# Fitting a nanobody to a thioredoxin-like protein

A surface that mixes charged side chains, aromatic rings and exposed backbone poses a chemical problem: a binder must cover the nonpolar parts without leaving buried polar groups unpaired. Here that surface belongs to a thioredoxin-like fold domain-containing protein from Geomicrobium, and the binder is a 126-residue nanobody. All structures and binding outcomes below are computational predictions, not measurements.

Target sequence: MIAELSEQQFNEYERGYVLVVSPFCYTCQIAERFVYEASKVCGIEGSVYKINLQLTKHVAEKEQIMSVPTLLYKDGEHRERLVTMKSVLNVVHWMSAREEEH

Starting nanobody: QVQLVESGGGLVQAGGSLRLSCAASGRTRSINFIGWFRQAPGKEREIVGAINYLVSTTYYADSVRGRVTISRDYAQNTVYLQMNSLKPEDTAVYYCAASLGRRLALVFLAGYYDYWGQGTQVTVSS

The predicted pose of the binder on its target:
């Protein structure tokens, strides 16, 4: 549904969205559904990704990930994050604001 | 800015195979999609296929489905177009192009691409 990145691919990915998840995380499963549906509404399906915190420990430390799920927006060194994903619409509004800045 | 250079074109017999290369340099981390296009004399530039640069997911035009494969060499920042069972109708100048956009729905449109290579000629004989 959403493609998972390796640590190397995360570091290469300069601009866009990454959902940070962990195995056996029920709220992460819900967030992934919301992010996937929101990406379709925003027209960026296939260009949003996820990372598995268990497999990307250096990313978690460097990015100071304090909880899962967390939706990151990266733009070079710039970071924005959404830690409360209440609905598809909530994620759509958050993504749309970032897409409109460009 | 991104620079793209195609190579690997040439003369090949019908039924043969050819692999084109697209070497990317510059700000390659900004690339989201690489597209392969072709333009035959007197015709408009048309899509062959595209690849998501980061995760290598591929998308193909119906006219070439099953005969071409797009792939990426991660280490060398090079994208390939492998073409098999070539026909005289495949004769064209082939271009690779890069888009910094994230809209998958637009990847088949030439206007979506910001950076273009110089092109490489493919000629398929008899």
């Amino acid at each position: 549904m959403i493609a998972e990145l390796s640590e190397q691919q995360f570091n290469e990915y300069e601009r866009g969205y990454v959902l940070v998840v962990s195995p056996f995380c029920y709220t992460c499963q819900i967030a992934e559904r919301f992010v996937y549906e929101a990406s379709k509404v925003c027209g960026i399906e296939g260009s949003v990704y996820k990372i598995n915190l268990q497999l990307t420990k250096h990313v978690a430390e460097k990015e100071q990930i304090m909880s899962v799920p967390t939706l990151l927006y990266k733009d070079g060194e710039h970071r924005e994050r959404l830690v409360t994903m209440k609905s598809v619409l909530n994620v759509v509004h958050w993504m749309s604001a970032r897409e409109e800045e460009h | 800015q991104v620079q793209l250079v195609e190579s690997g074109g040439g003369l090949v017999q019908a039924g043969g195979s050819l692999r084109l290369s697209c070497a990317a340099s510059g700000r390659t981390r900004s690339i989201n999609f690489i597209g392969w296009f072709r333009q035959a004399p007197g015709k408009e530039r048309e899509i062959v296929g595209a690849i998501n640069y980061l995760v290598s997911t591929t998308y193909y035009a119906d006219s070439v489905r099953g005969r071409v494969t797009i792939s990426r060499d991660y280490a060398q920042n090079t994208v390939y177009l492998q073409m098999n069972s070539l026909k005289p109708e495949d004769t064209a100048v082939y271009y690779c192009a890069a888009s910094l956009g994230r809209r998958l729905a637009l990847v088949f449109l030439a206007g979506y691409y910001d950076y273009w290579g110089q092109g490489t000629q493919v000629t398929v004989s008899s």

Numbering runs sequentially along each chain, without an antibody numbering scheme. The nanobody's three binding loops initially divide the site: CDR1 meets the target's Glu14, CDR2 lies against a patch around Tyr13 and Tyr49, and CDR3 follows the stretch from Cys42 to Ser47. Each step makes one substitution in the parent, the best design so far.

## Step 1: R27K

With lysine replacing Arg27 in CDR1, the nanobody is expected to bind about as well as the parent. Arginine forms a salt bridge with the target's Glu14, whereas lysine keeps the charge but finds no lasting partner. That bridge seems to contribute little, as is common for ion pairs exposed to water. The parent keeps Arg27.

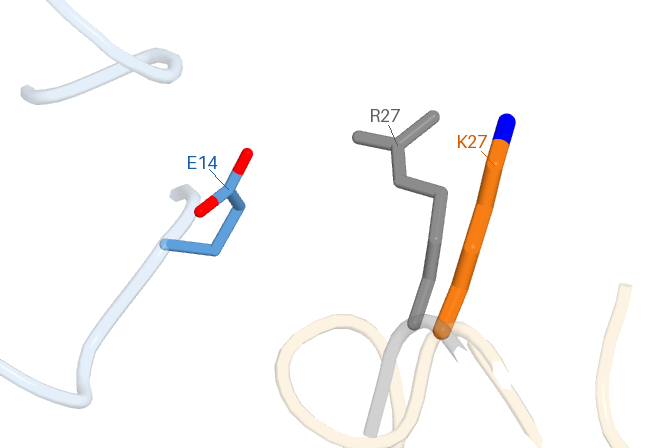
R27K beside the target's Glu14, with the old side chain in gray, the new one in orange and target residues in blue. The close-ups each come from a single predicted structure, whose polar contacts are dashed; the text follows the consensus of the predictions, so the two can differ.

## Step 2: R102T

Threonine in place of CDR3's Arg102 is expected to give a much weaker binder. Arginine rests against the target's Ile44 and Ser47, hydrogen-bonds to Ser47 through its backbone and forms a salt bridge with Glu99. Threonine retains only the packing, and the binder's Leu104 also loses touch with Glu45. The lost polar contacts apparently outweigh any relief from removing a positive charge near the target's Arg15, so Arg102 stays.

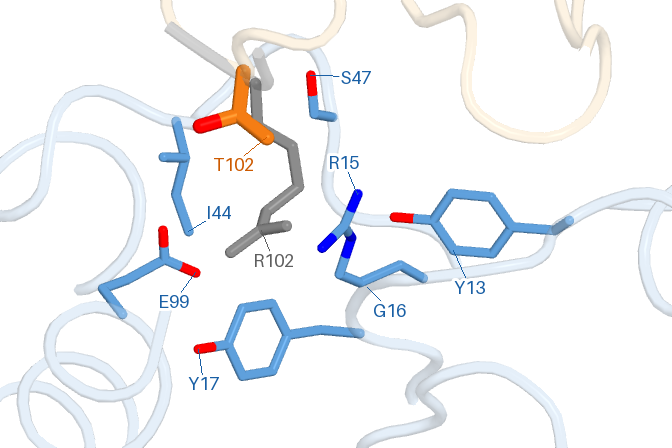
R102T with the target's Arg15, Ile44, Ser47 and Glu99.

## Step 3: L54V

Shortening Leu54 in CDR2 to valine leaves predicted binding essentially unchanged. Leucine nestles among the target's Leu5, Gln9, Glu12, Tyr13 and Tyr49, with a backbone hydrogen bond to Gln9. Valine keeps that bond and both tyrosine contacts, which may be the part that matters most. In CDR3, Arg102 gains contact with the target's Gly16 while Leu104 leaves Glu45. Leucine is retained.

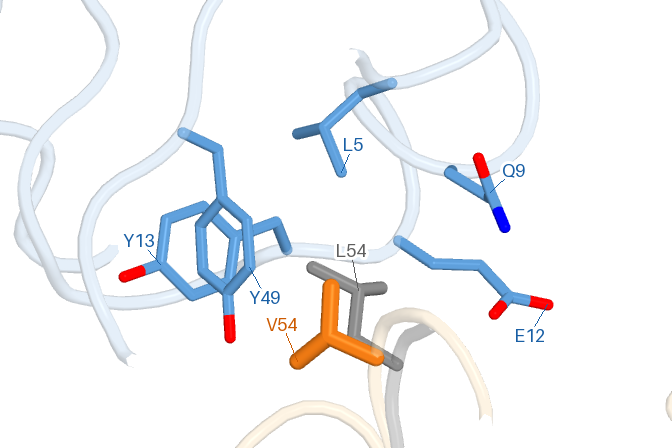
L54V among the target's Leu5, Gln9, Glu12, Tyr13 and Tyr49.

## Step 4: N52H

Changing CDR2's Asn52 to histidine is expected to make a weaker binder. Both side chains hydrogen-bond to the target's Tyr49 and the backbone of Gly46, and histidine adds packing against both. CDR3 gains contacts with target residues 43, 45 and 46, but the Arg102 bond to Ser47 and the Arg27 bridge to Glu14 disappear. The larger ring may shift how the nanobody sits, and it is not adopted.

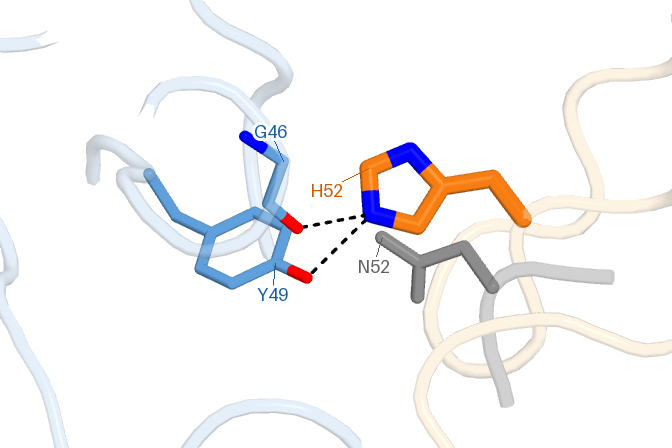
N52H next to the target's Gly46 and Tyr49.

## Step 5: L104Y

A weaker binder is also expected when tyrosine replaces Leu104 in CDR3. Either residue lies against the target's Glu45, so the contacts do not explain the difference. The ring and its hydroxyl find no additional partner, and the parent keeps leucine.

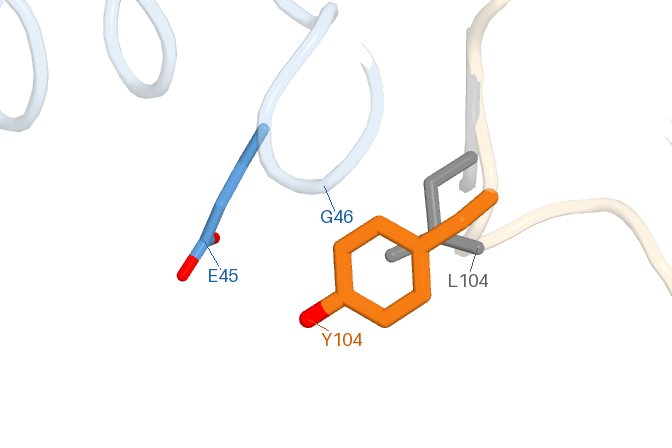
L104Y near the target's Glu45 and Gly46.

## Step 6: Y53V

The variant with valine for CDR2's Tyr53 is expected to be a weaker binder. Tyrosine only grazes the target's Glu12, and valine makes no persistent contact. The salt bridge from framework Arg72 to Glu12 is lost too. Tyr53, which stays, may help by supporting neighboring binder residues.

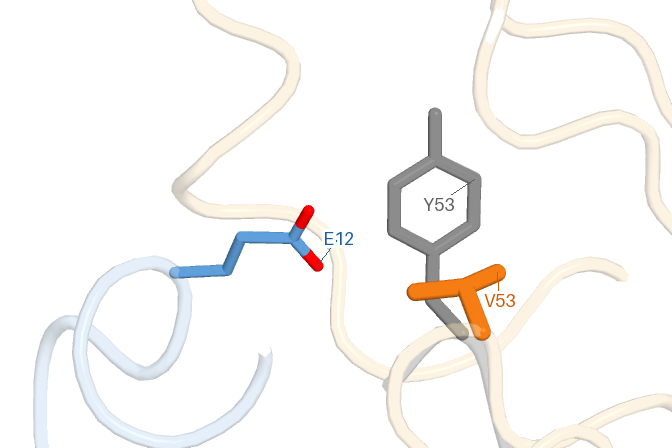
Y53V beside the target's Glu12.

## Step 7: R103Y

Putting tyrosine at CDR3's Arg103 is expected to weaken binding. Arginine hydrogen-bonds to the backbone of the target's Cys42, while tyrosine leans against Gly43 instead. A bulky ring may be a poor match for this stretch of polar backbone. The substitution is dropped.

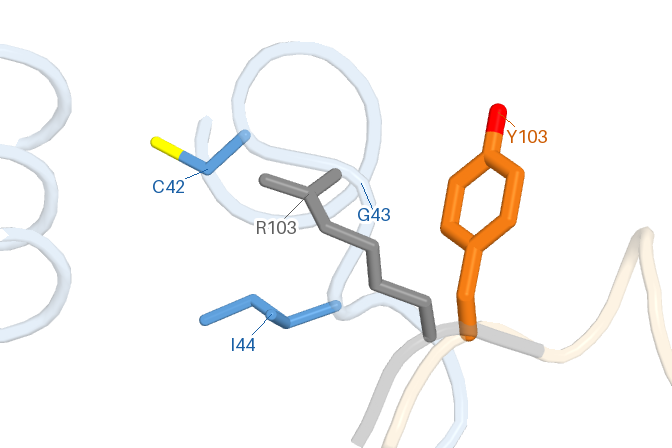
R103Y alongside the target's Cys42, Gly43 and Ile44.

## Step 8: L54F

Phenylalanine at CDR2 position 54 is expected to produce a much weaker binder. It preserves the backbone bond to the target's Gln9 and touches Glu12 and Tyr13, but gives up leucine's packing with Leu5, Gln9 and Tyr49. Since valine was tolerated and kept the Tyr49 contact, the likely problem is a rigid ring that cannot settle between the tyrosines. Leucine remains.

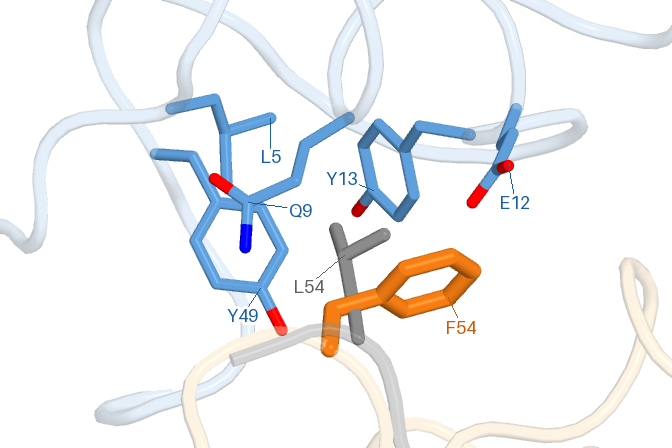
L54F with the target's Leu5, Gln9, Glu12, Tyr13 and Tyr49.

## Step 9: F33V

Exchanging CDR1's Phe33 for valine is expected to make little difference to binding. Phenylalanine just brushes the target's Ser47, and valine has no stable contact. Meanwhile the binder's Leu104 moves from Glu45 to Ser47. The aromatic ring itself appears dispensable, but with no gain the parent is unchanged.

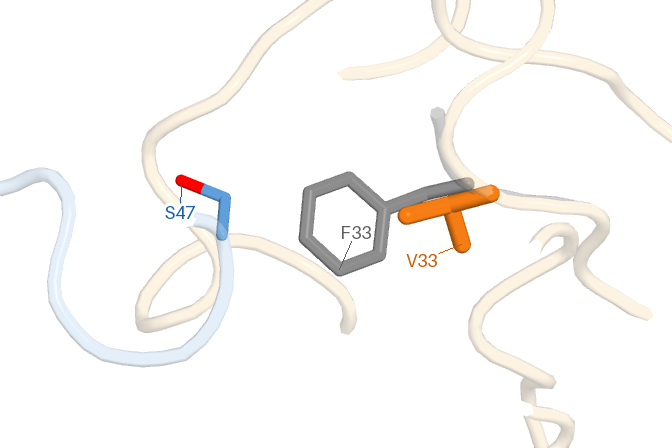
F33V near the target's Ser47.

## Step 10: R103G

Glycine in place of CDR3's Arg103 is expected to bind on a par with the parent. The hydrogen bond to the target's Cys42 gives way to a backbone-to-backbone bond with Gly43. The binder's Arg102 adds similar bonds with Gly46 and Ser47, and Phe33 meets Gly46, although Arg72 loses its bridge to Glu12. Closer backbone pairing may compensate for the missing side chain in a way that tyrosine could not. Arg103 is kept.

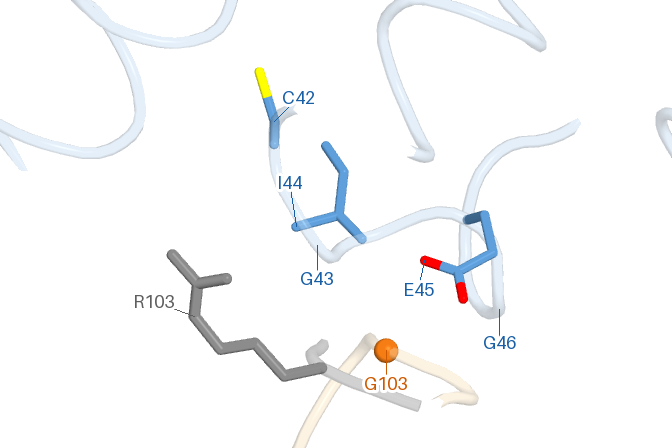
R103G along the target's loop from Cys42 to Gly46.

## Step 11: L54Q

With glutamine at CDR2 position 54, the design is expected to be a much weaker binder. No reliable binding arrangement emerges, so there are no new contacts to compare. A polar amide is plausibly ill suited to leucine's place among the target's Leu5, Tyr13 and Tyr49. It is not carried forward.

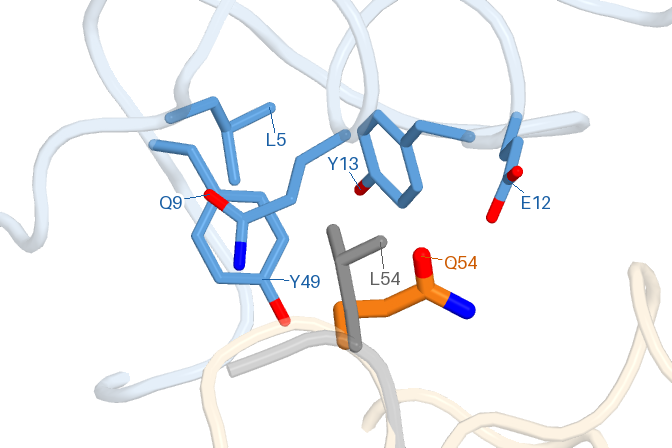
L54Q and the target's Leu5, Gln9, Tyr13 and Tyr49.

## Step 12: L54A

Trimming the same Leu54 to alanine is likewise expected to give a much weaker binder. Again the nanobody cannot be placed on the target with confidence. Alanine is nonpolar, but its single methyl group is probably too small to cover the tyrosines that leucine and valine both reach. Leu54 stays.

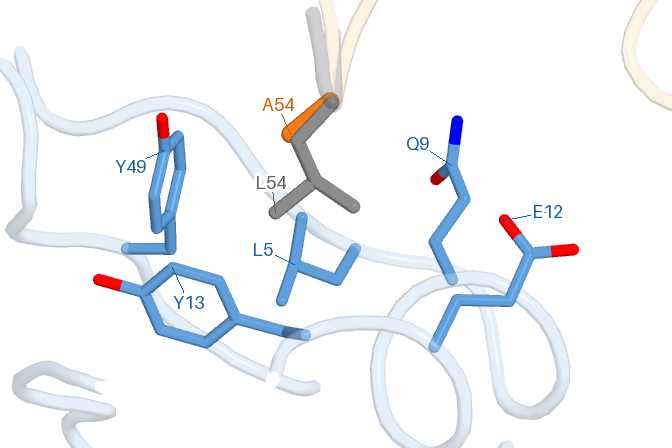
L54A with the target's Leu5, Gln9, Tyr13 and Tyr49.

## Step 13: V55H

Replacing CDR2's Val55 with histidine yields what is expected to be a weaker binder. Valine sits against the target's Tyr49. Histidine instead touches Ala3 and hydrogen-bonds to the backbone of Glu4. The new bond apparently does not repay the loss of nonpolar cover on Tyr49, and valine is retained.

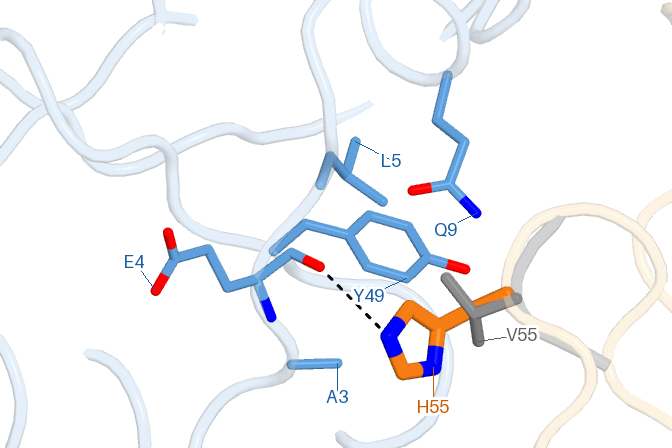
V55H near the target's Ala3, Glu4 and Tyr49.

## Step 14: S30L

Leucine in place of CDR1's Ser30 is expected to make a stronger binder. Serine hydrogen-bonds to the target's Glu14, whereas leucine lies against both Glu14 and Arg15. Charged side chains have nonpolar stems, and covering them may be worth more than a hydrogen bond that water can readily replace. This variant becomes the parent.

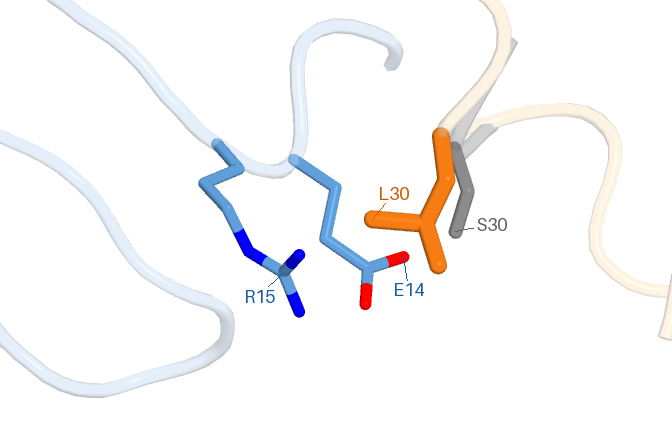
S30L against the target's Glu14 and Arg15.

## Step 15: R29S

The new parent is expected to become a stronger binder when Arg29, also in CDR1, changes to serine. Arginine makes only glancing contact with the target's Asn11, Glu12 and Glu14. Serine forms two hydrogen bonds with Glu14, one of them backbone to backbone. A smaller residue probably lets the loop approach closely enough to pair. R29S joins S30L in the parent.

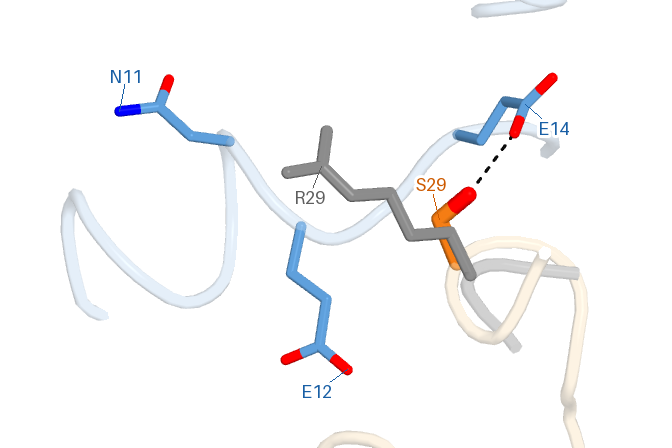
R29S with the target's Asn11, Glu12 and Glu14.

## Step 16: F33G

A much weaker binder is expected when CDR1's Phe33 becomes glycine. The parent's light touch on the target's Ser47 hardly explains this, and the variant yields no dependable complex to inspect. Valine was tolerated here in the earlier parent, so some nonpolar bulk may be needed to support the binder's own loops. Phe33 remains.

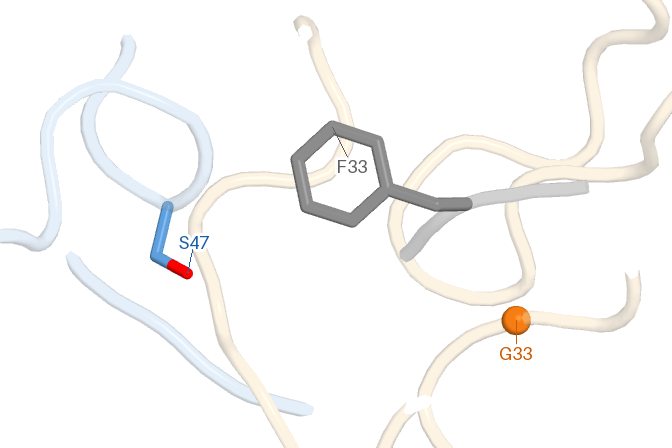
F33G near the target's Ser47.

## Step 17: S29G

Going from serine to glycine at CDR1 position 29 is expected to give a stronger binder. The side-chain hydrogen bond to the target's Glu14 disappears, while the backbone-to-backbone bond survives. This suggests that serine helped mainly by being small, and glycine's flexibility may make the backbone pairing easier still. Gly29 is carried forward.

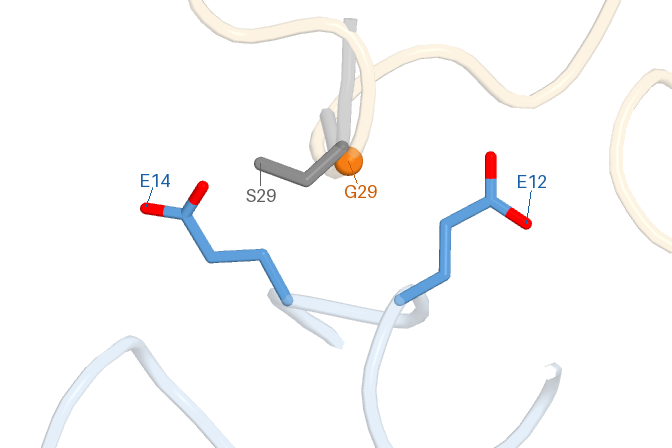
S29G beside the target's Glu12 and Glu14.

## Step 18: L54F

On the parent with the remodeled CDR1, phenylalanine at CDR2 position 54 is expected to make a weaker binder. As before, it keeps the backbone bond to the target's Gln9 but loses packing with Leu5, Gln9 and Tyr49. The binder's Arg103 gains a hydrogen bond to the Cys42 backbone, while Arg72 loses its bridge to Glu12. The ring still seems the wrong shape, and leucine stays.

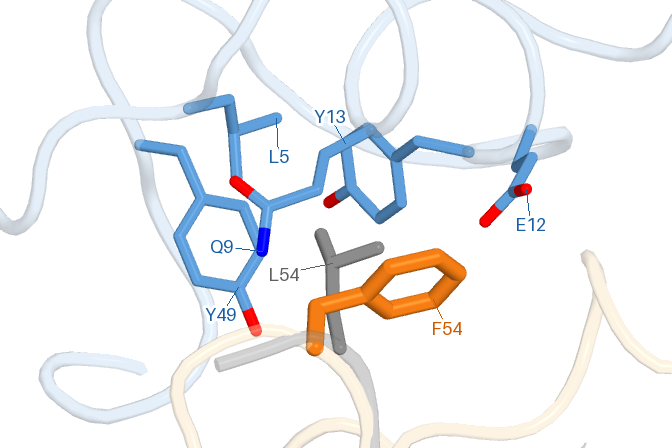
L54F among the target's Leu5, Gln9, Glu12, Tyr13 and Tyr49.

## The resulting design

The best design comes from step 17 and differs from the start by R29G and S30L. It is expected to be a much stronger binder than the starting nanobody, and its interface is modeled with confidence.

Final nanobody: QVQLVESGGGLVQAGGSLRLSCAASGRTGLINFIGWFRQAPGKEREIVGAINYLVSTTYYADSVRGRVTISRDYAQNTVYLQMNSLKPEDTAVYYCAASLGRRLALVFLAGYYDYWGQGTQVTVSS

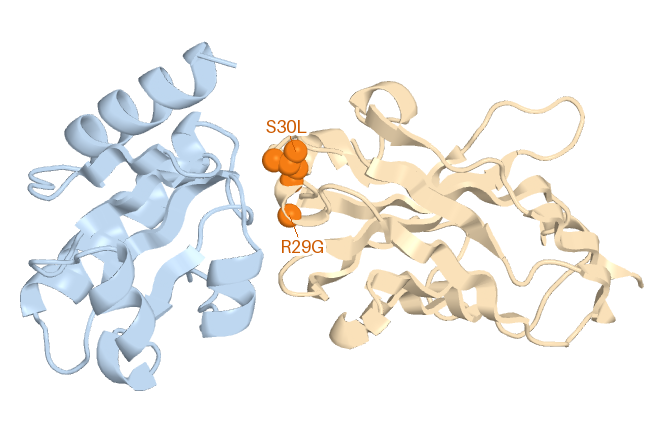
The final complex, with the target in pale blue, the binder in pale orange and the side chains that differ from the start as orange spheres.

## What this target wants from a binder

The predictions favor a branched, nonpolar side chain at binder position 54, leucine or valine, reaching the target's Tyr13 and Tyr49. Around it they favor Val55 against Tyr49, the compact Asn52 bonding to Tyr49 and Gly46, and Tyr53 as probable support. In CDR3, they favor Arg102, which spans the target's Ile44 and Ser47 to pair with Glu99.

At the target's Glu14 and Arg15, the preference is for close approach: glycine at binder position 29 for backbone pairing, and leucine at 30 for packing. The salt bridges from the binder's Arg27 and Arg72 appear less critical, since each can be lost with little predicted change.

The predictions argue against alanine, glutamine or phenylalanine at binder position 54, histidine at 52 or 55, tyrosine at 103 or 104, threonine at 102 and valine at 53. They also warn against removing the side chain at 33, even though it scarcely meets the target.